The target was a Rho-GAP domain-containing protein from Saprolegniaceae, possibly just one domain of it, and the binder was a nanobody. The site was a largely helical surface bordered by loops.

Target sequence: MVLFEACFAPEPPASTCCIGAPYGTSHDLHIYYNYEAARFEVKGDAGRSLGAWNMNQHFNLPITHMPRTELRPYTERIPAVLVMLQHQFALHQGHVMPYIFRESPGKAARDRAIAAINSGTFRGADVDDVRIVADLIKVWFRELPTPLLHRVSMAAMDKFVHSEGTALPDLDPTEHAILLWLADLLLHVASAEKSNHMGIEQLSIILAPNLIRLDTPNPMVAVAASKASVDFLRHFLLERRKELAA

Starting nanobody: QVQLQESGGGLVQAGGSLRLSCAASGGIFATSNMAWFRQAPGKAREFAAGISYDGSSTDYEDSVKGRFTISRDNAKNTMYLQMNSLKPEDTAVYYCAAGDGFLINLLRAEKYYAYWGKGTQVTVSS

Here is the predicted structure of the unmutated complex.
Amino acid sequence: MVLFEACFAPEPPASTCCIGAPYGTSHDLHIYYNYEAARFEVKGDAGRSLGAWNMNQHFNLPITHMPRTELRPYTERIPAVLVMLQHQFALHQGHVMPYIFRESPGKAARDRAIAAINSGTFRGADVDDVRIVADLIKVWFRELPTPLLHRVSMAAMDKFVHSEGTALPDLDPTEHAILLWLADLLLHVASAEKSNHMGIEQLSIILAPNLIRLDTPNPMVAVAASKASVDFLRHFLLERRKELAA
Amino acid sequence: QVQLQESGGGLVQAGGSLRLSCAASGGIFATSNMAWFRQAPGKAREFAAGISYDGSSTDYEDSVKGRFTISRDNAKNTMYLQMNSLKPEDTAVYYCAAGDGFLINLLRAEKYYAYWGKGTQVTVSS
Repeated sequence: MVLFEACFAPEPPASTCCIGAPYGTSHDLHIYYNYEAARFEVKGDAGRSLGAWNMNQHFNLPITHMPRTELRPYTERIPAVLVMLQHQFALHQGHVMPYIFRESPGKAARDRAIAAINSGTFRGADVDDVRIVADLIKVWFRELPTPLLHRVSMAAMDKFVHSEGTALPDLDPTEHAILLWLADLLLHVASAEKSNHMGIEQLSIILAPNLIRLDTPNPMVAVAASKASVDFLRHFLLERRKELAA
Repeated sequence: QVQLQESGGGLVQAGGSLRLSCAASGGIFATSNMAWFRQAPGKAREFAAGISYDGSSTDYEDSVKGRFTISRDNAKNTMYLQMNSLKPEDTAVYYCAAGDGFLINLLRAEKYYAYWGKGTQVTVSS
């Protein structure tokens, strides 16, 4: 038991990773998700007793400022909080929950879960409704300072849809890996549509608004952008499903 | 730390049976797709059998269908491979593998699996 627990370290300043470890220092902190303990833990290169970093914020941060970890088969590291949420979703069989992603938990329960994650006190045993996990996934995407699809114009979305998915827009490799991660989660949910009543179309409608930000005062432009994002996500899912079936 | 340990290998005569076990530690078993891969002498490692984390899907290489049965016991964090009607061609090192994520349609894909056991030798004499 003790062999699998990470050491704790003092809470760092606002930056929680050693991005470009400055000038000859070895502050490489390897943050990983301990599946058995259902929490984030730290393993330092120095090998000393580093406590779990108190990850004050897993939400509302640029992706480059979040801890990320390897998750196969993705070629880029995935935000560690998404890996934790994936694990909790699977443990509680979220894919068979009726109307998963569509129905939300109470606001108070969601806010408590976010606070617990940000303070490092969130544990899997505290999940009593998997809809909390699904909602946290939506909130994570919606609260990004820069939305996941920020590089994808409506014209690029339309081109992708018209190409039947072969003209993928230019995406940052990490943003692309996260989109693939989301697609695979949603396809898993859609595979149980007979039980959960959530197919690719319904999931695209629910999830796509969380991937864009509508900064226009023009309601006609906002509606067009929203529809474009739904059509884009739907086709992205359809192409990914074909790719996985091959 | 995630660890996978195979057991149950050995020497058996053609037509015989063996049951391989893979015990998993580190808390990933219940949420992982699991597979058996095998590597015959001088050959590349190949998919033999796979099972989704919820048990809803299984897949088998054509040469083992009907003879091999993959199963899992999530209460014991253990996956099994029942191998019946063994042939000399089944001689290989058998590796247990575990993959994160929800990619149940990729049970055959070696790159999907992040965690590997050290393997157990199965030898089938003619």

Residues are numbered sequentially along each chain, not by an antibody scheme. All structures and outcomes were computed, and none was measured in an assay.

At the start, the nanobody's CDR1 lay against target Tyr35, His87, Ala90 and Leu91, and CDR2 hydrogen-bonded to His95 and His188. CDR3 set its Phe102 among target Gln86, Phe89, Leu185 and His188, and also reached Leu244 and the loop from Leu71 to Pro73. Each mutant was built on, and compared with, the best design so far, called the parent sequence.

The first mutant, Asp100→Asn in CDR3, was favored by the calculation and became the parent sequence. The aspartate had rested against target Leu71, whereas the asparagine hydrogen-bonded to Gln86. An amide is about the size of a carboxylate but is uncharged and can donate hydrogen bonds, which may have suited this spot better.

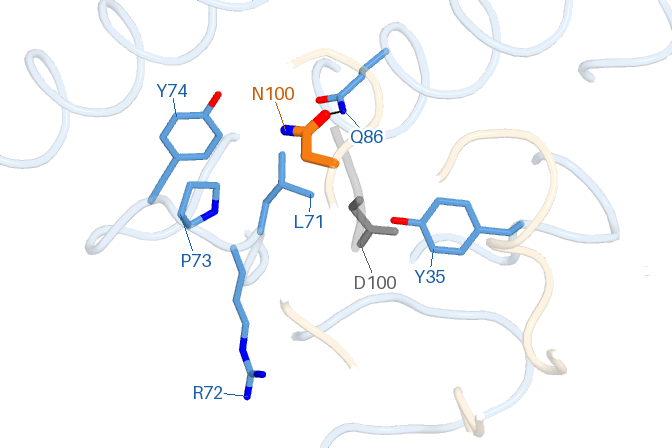
Asp100→Asn, with the old side chain in gray, the new one in orange and target residues, including Leu71, Arg72 and Gln86, in blue. Only one of the repeated predictions is pictured each time, with dashes for its possible hydrogen bonds; a bond that most other predictions lack is treated as absent in the text.

Thr31→Ile + Tyr115→Met was computed to be strongly unfavorable. In CDR1, the isoleucine kept the threonine's contacts with target His87, Ala90 and Leu91 and added Tyr35, while neither residue at CDR3 position 115 touched the target consistently. These contacts did not explain the drop, and either replacement could have caused it.

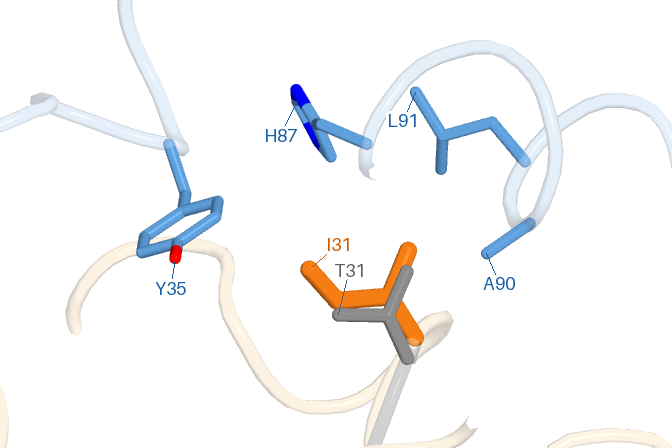
Thr31→Ile beside target Tyr35, His87, Ala90 and Leu91.

Ala114→Val, in CDR3, was expected to be a weaker binder. Both side chains lay against target Arg72, so the added bulk found no new partner. A β-branched residue may have been harder to accommodate at this point in the loop.

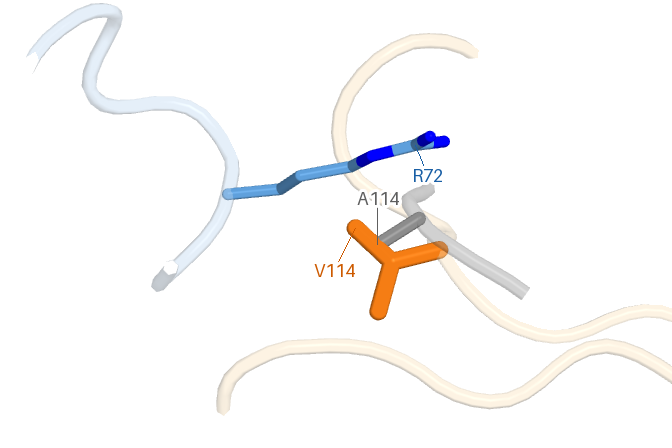
Ala114→Val next to target Arg72.

The calculation favored Gly101→Pro + Ala114→Gly, and both were carried forward. Gly101 had only grazed target His188, but the proline settled against Ala90. Gly114 exchanged the alanine's packing on target Arg72 for a hydrogen bond from its own backbone. Elsewhere, binder Asn100 gained a hydrogen bond to the Arg72 backbone, Phe102 reached target Asp184, and Tyr115 met Arg72. Stiffening one part of CDR3 while freeing another may have improved its fit, though neither replacement was tested alone.

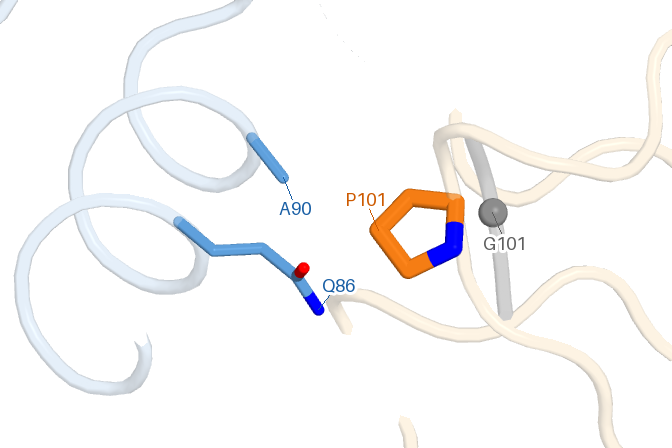
Gly101→Pro with target Gln86 and Ala90.

Asn100→Tyr + Tyr112→Val was strongly disfavored. The new tyrosine leaned on target Arg72 and Pro73 but lacked the asparagine's hydrogen bonds to Gln86 and the Arg72 backbone. Val112 hardly reached target Leu244, where Tyr112 had packed. Binder Phe102 picked up target Tyr35, His87 and Ala90, while Thr31 and Tyr53 lost their hydrogen bonds to target His87 and His188, respectively. The pair seemed to have shifted the whole nanobody.

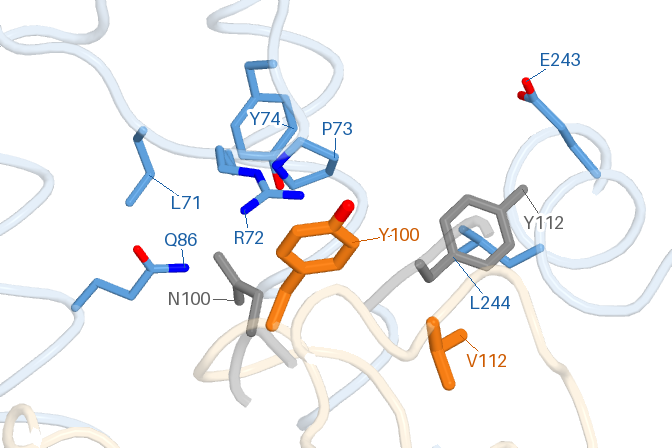
Asn100→Tyr + Tyr112→Val among target residues including Arg72, Pro73, Gln86 and Leu244.

With Pro101→Leu, the nanobody was expected to be a much weaker binder. Leucine still touched target Ala90, but binder Thr31 lost its hydrogen bond to His87 and its contact with Leu91, and Asn100 let go of the Arg72 backbone. Proline's value therefore probably lay in how it shaped the loop, something a flexible hydrophobic residue could not reproduce.

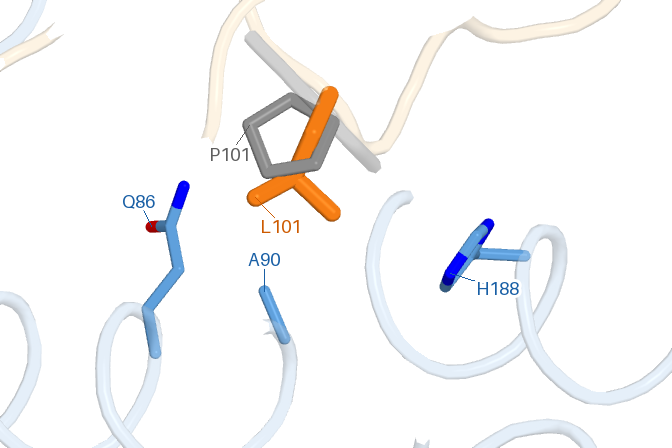
Pro101→Leu near target Gln86, Ala90 and His188.

Ala30→Pro, in CDR1, was computed to be neutral, and the parent sequence stayed as it was. Both residues merely brushed target Leu91, consistent with a peripheral position where little was at stake.

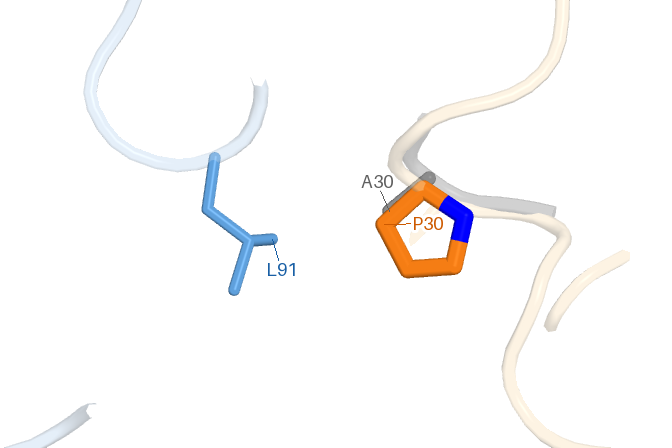
Ala30→Pro beside target Leu91.

Tyr53→Arg + Tyr112→Phe was disfavored by the calculation. Tyr53, in CDR2, had packed against target Ala90 and His188 and hydrogen-bonded to His95 and His188. Arginine stayed on Ala90 and bonded to its backbone but abandoned the histidines. Phe112 kept target Leu244 and added Pro73, while binder Thr31 lost His87 and Gly114 lost its bond to Arg72. A rigid ring tipped with a hydroxyl plausibly suited the histidines better than a long cation did, although the two replacements could not be separated.

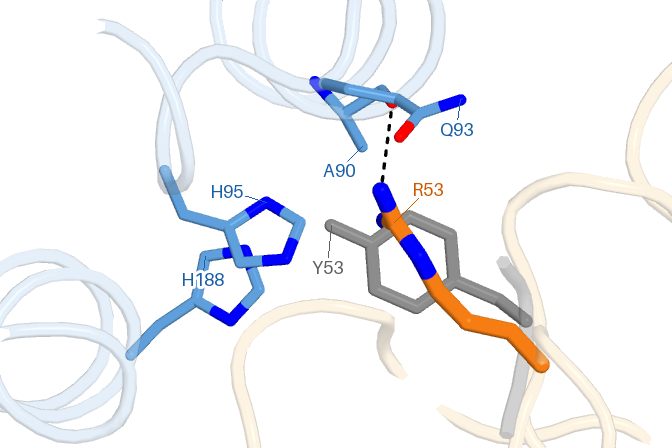
Tyr53→Arg with target Ala90, Gln93, His95 and His188.

Asn100→Asp, a return to the starting residue, was computed to be highly unfavorable. The aspartate hydrogen-bonded to target Gln86 but no longer to the Arg72 backbone. As in the first mutant, the amide came out ahead of the acid, perhaps because a carboxylate cannot donate a hydrogen bond and is costly to strip of water.

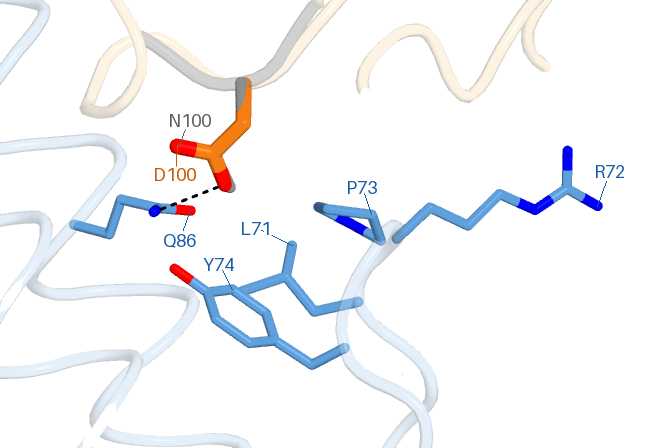
Asn100→Asp near target Gln86 and the loop from Leu71 to Tyr74.

The calculation strongly disfavored Tyr53→Arg + Phe102→Leu. This time the arginine only skimmed target Ala90, Gln93 and His95. Leu102 retained target Gln86, Asp184, Leu185 and His188 but missed the aromatic Phe89 and Trp181, which the phenylalanine had reached. Binder Gly26 gained a main-chain hydrogen bond with target Glu36, but Thr31 lost its bond to His87, Pro101 left Ala90 and Tyr112 left Leu244. Both mutants carrying Arg53 had now fared poorly, which cast suspicion on it without isolating it.

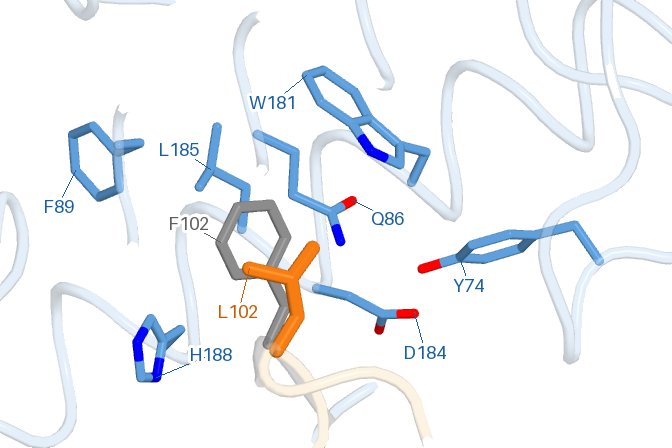
Phe102→Leu among target residues including Phe89, Trp181, Leu185 and His188.

Leu107→Lys + Tyr112→Asp, both in CDR3, was computed to be favorable and became the parent sequence. Position 107 had no lasting target contact before or after, and Asp112 sat against target Pro73, whereas the tyrosine had been on Leu244. Binder Ile104 now packed against target Leu187 and Leu244, and Asn105 hydrogen-bonded to the Leu244 backbone, although the Gly114 bond and Tyr115 packing at target Arg72 were lost. The benefit may have been indirect, through a resettling of CDR3, and could not be assigned to either replacement alone.

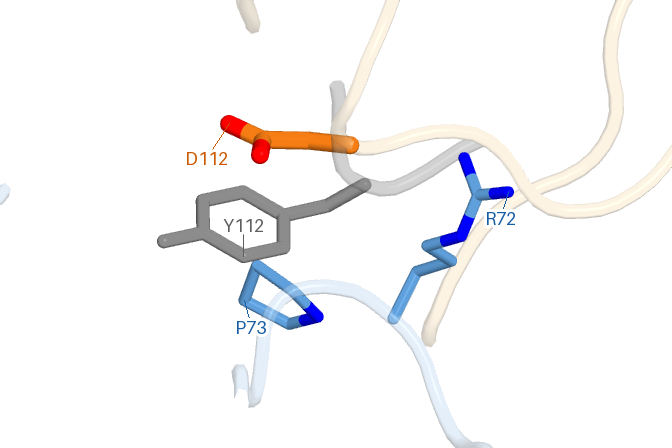
Tyr112→Asp beside target Arg72 and Pro73, with the old binder laid onto the new pose.

Asn100→Phe made no appreciable difference to the calculation and was not kept. The ring gave up the hydrogen bond to the target's Arg72 backbone and spread across Leu71, Pro73, Tyr74, Gln86 and Trp181. Binder Phe102 gained target Ala90, but Pro101 lost Gln86 and Ala90, and Tyr53 no longer packed against His95. Broader packing apparently offset these losses, so the hydrogen bond was not indispensable.

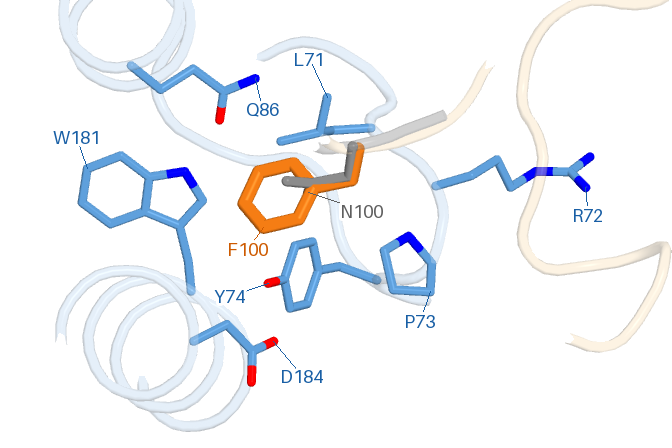
Asn100→Phe with target residues including Leu71, Pro73, Tyr74, Gln86 and Trp181.

Asn100→Gln + Phe102→Leu was expected to bind about as well as the parent sequence, which was retained. Glutamine preserved the bond to the target's Arg72 backbone, added one to Tyr74 and touched Leu71. Leu102 held all the phenylalanine's partners except Phe89, and binder Asp54 lost its packing against target His95. Leucine was thus tolerated in this setting, though the glutamine may have masked a cost.

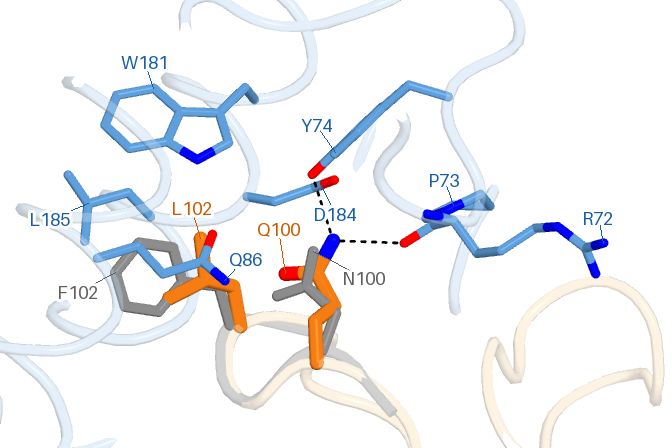
Asn100→Gln + Phe102→Leu amid target residues including Arg72, Tyr74, Gln86, Trp181 and Leu185.

Asn105→Phe, in CDR3, was strongly disfavored by the calculation. The ring lay against target Leu244 and Ala245 but could not make the asparagine's hydrogen bond to the Leu244 backbone, which binder Lys107 now engaged instead. Over in CDR2, Tyr53 lost its packing on target Ala90 and His95, and Asp54 its hydrogen bond to His95. Bulk at one edge of the interface may have loosened the other.

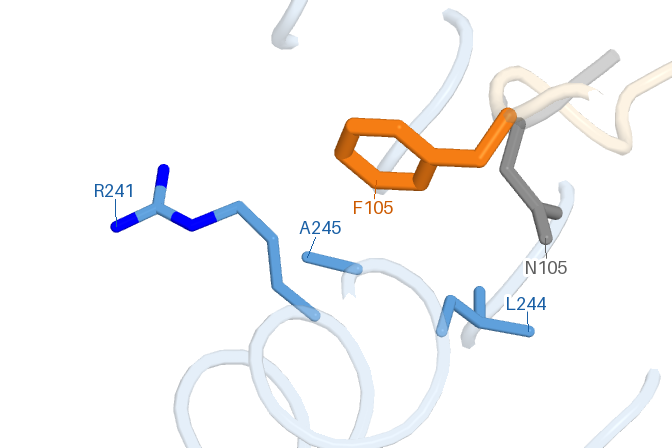
Asn105→Phe beside target Arg241, Leu244 and Ala245.

The best design overall carried Asp100→Asn + Gly101→Pro + Leu107→Lys + Tyr112→Asp + Ala114→Gly. It was expected to be a much stronger binder than the starting nanobody, and its interface was predicted with confidence.

Final nanobody: QVQLQESGGGLVQAGGSLRLSCAASGGIFATSNMAWFRQAPGKAREFAAGISYDGSSTDYEDSVKGRFTISRDNAKNTMYLQMNSLKPEDTAVYYCAAGNPFLINLKRAEKDYGYWGKGTQVTVSS

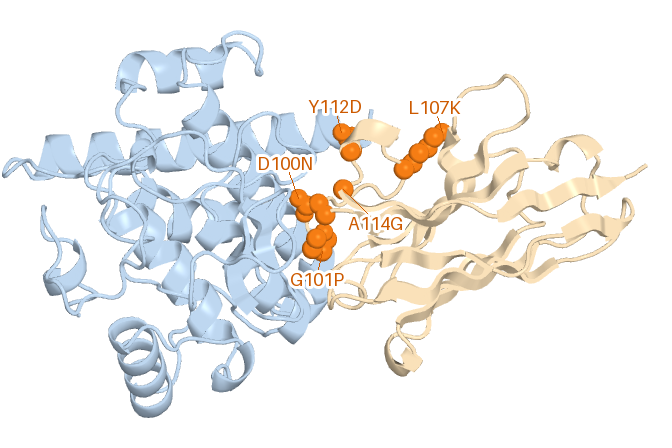
The whole final complex, with the target in pale blue, the binder in pale orange and the side chains that differ from the start as orange spheres.

The predictions favored a binder that placed a hydrophobic side chain at position 102 among target Phe89, Trp181, Leu185 and His188. Phenylalanine reached all of these, and leucine was tolerated alongside Gln100. Nearby, binder Leu103 covered target Pro73 and Asp184, Ile104 covered Leu187 and Leu244, and a small amide at 105 bonded to the Leu244 backbone. Binder Tyr53 and Asp54 offered hydrogen bonds to target His95, as Thr31 did to His87, while the main chain of binder residues 111 and 113 held target Arg72.

Position 100 did best uncharged, with asparagine and phenylalanine about level, and position 101 preferred proline. Gly114 and the charged pair Lys107 and Asp112 belonged to the favored combination, though their separate contributions remained unknown. The predictions argued against aspartate at 100, leucine at 101, phenylalanine at 105 and valine at 114. They also disfavored both pairs containing Arg53, as well as Ile31 with Met115 and Tyr100 with Val112. Added bulk in CDR3 tended not to pay when it came with the loss of CDR1 or CDR2 contacts to the target's histidines.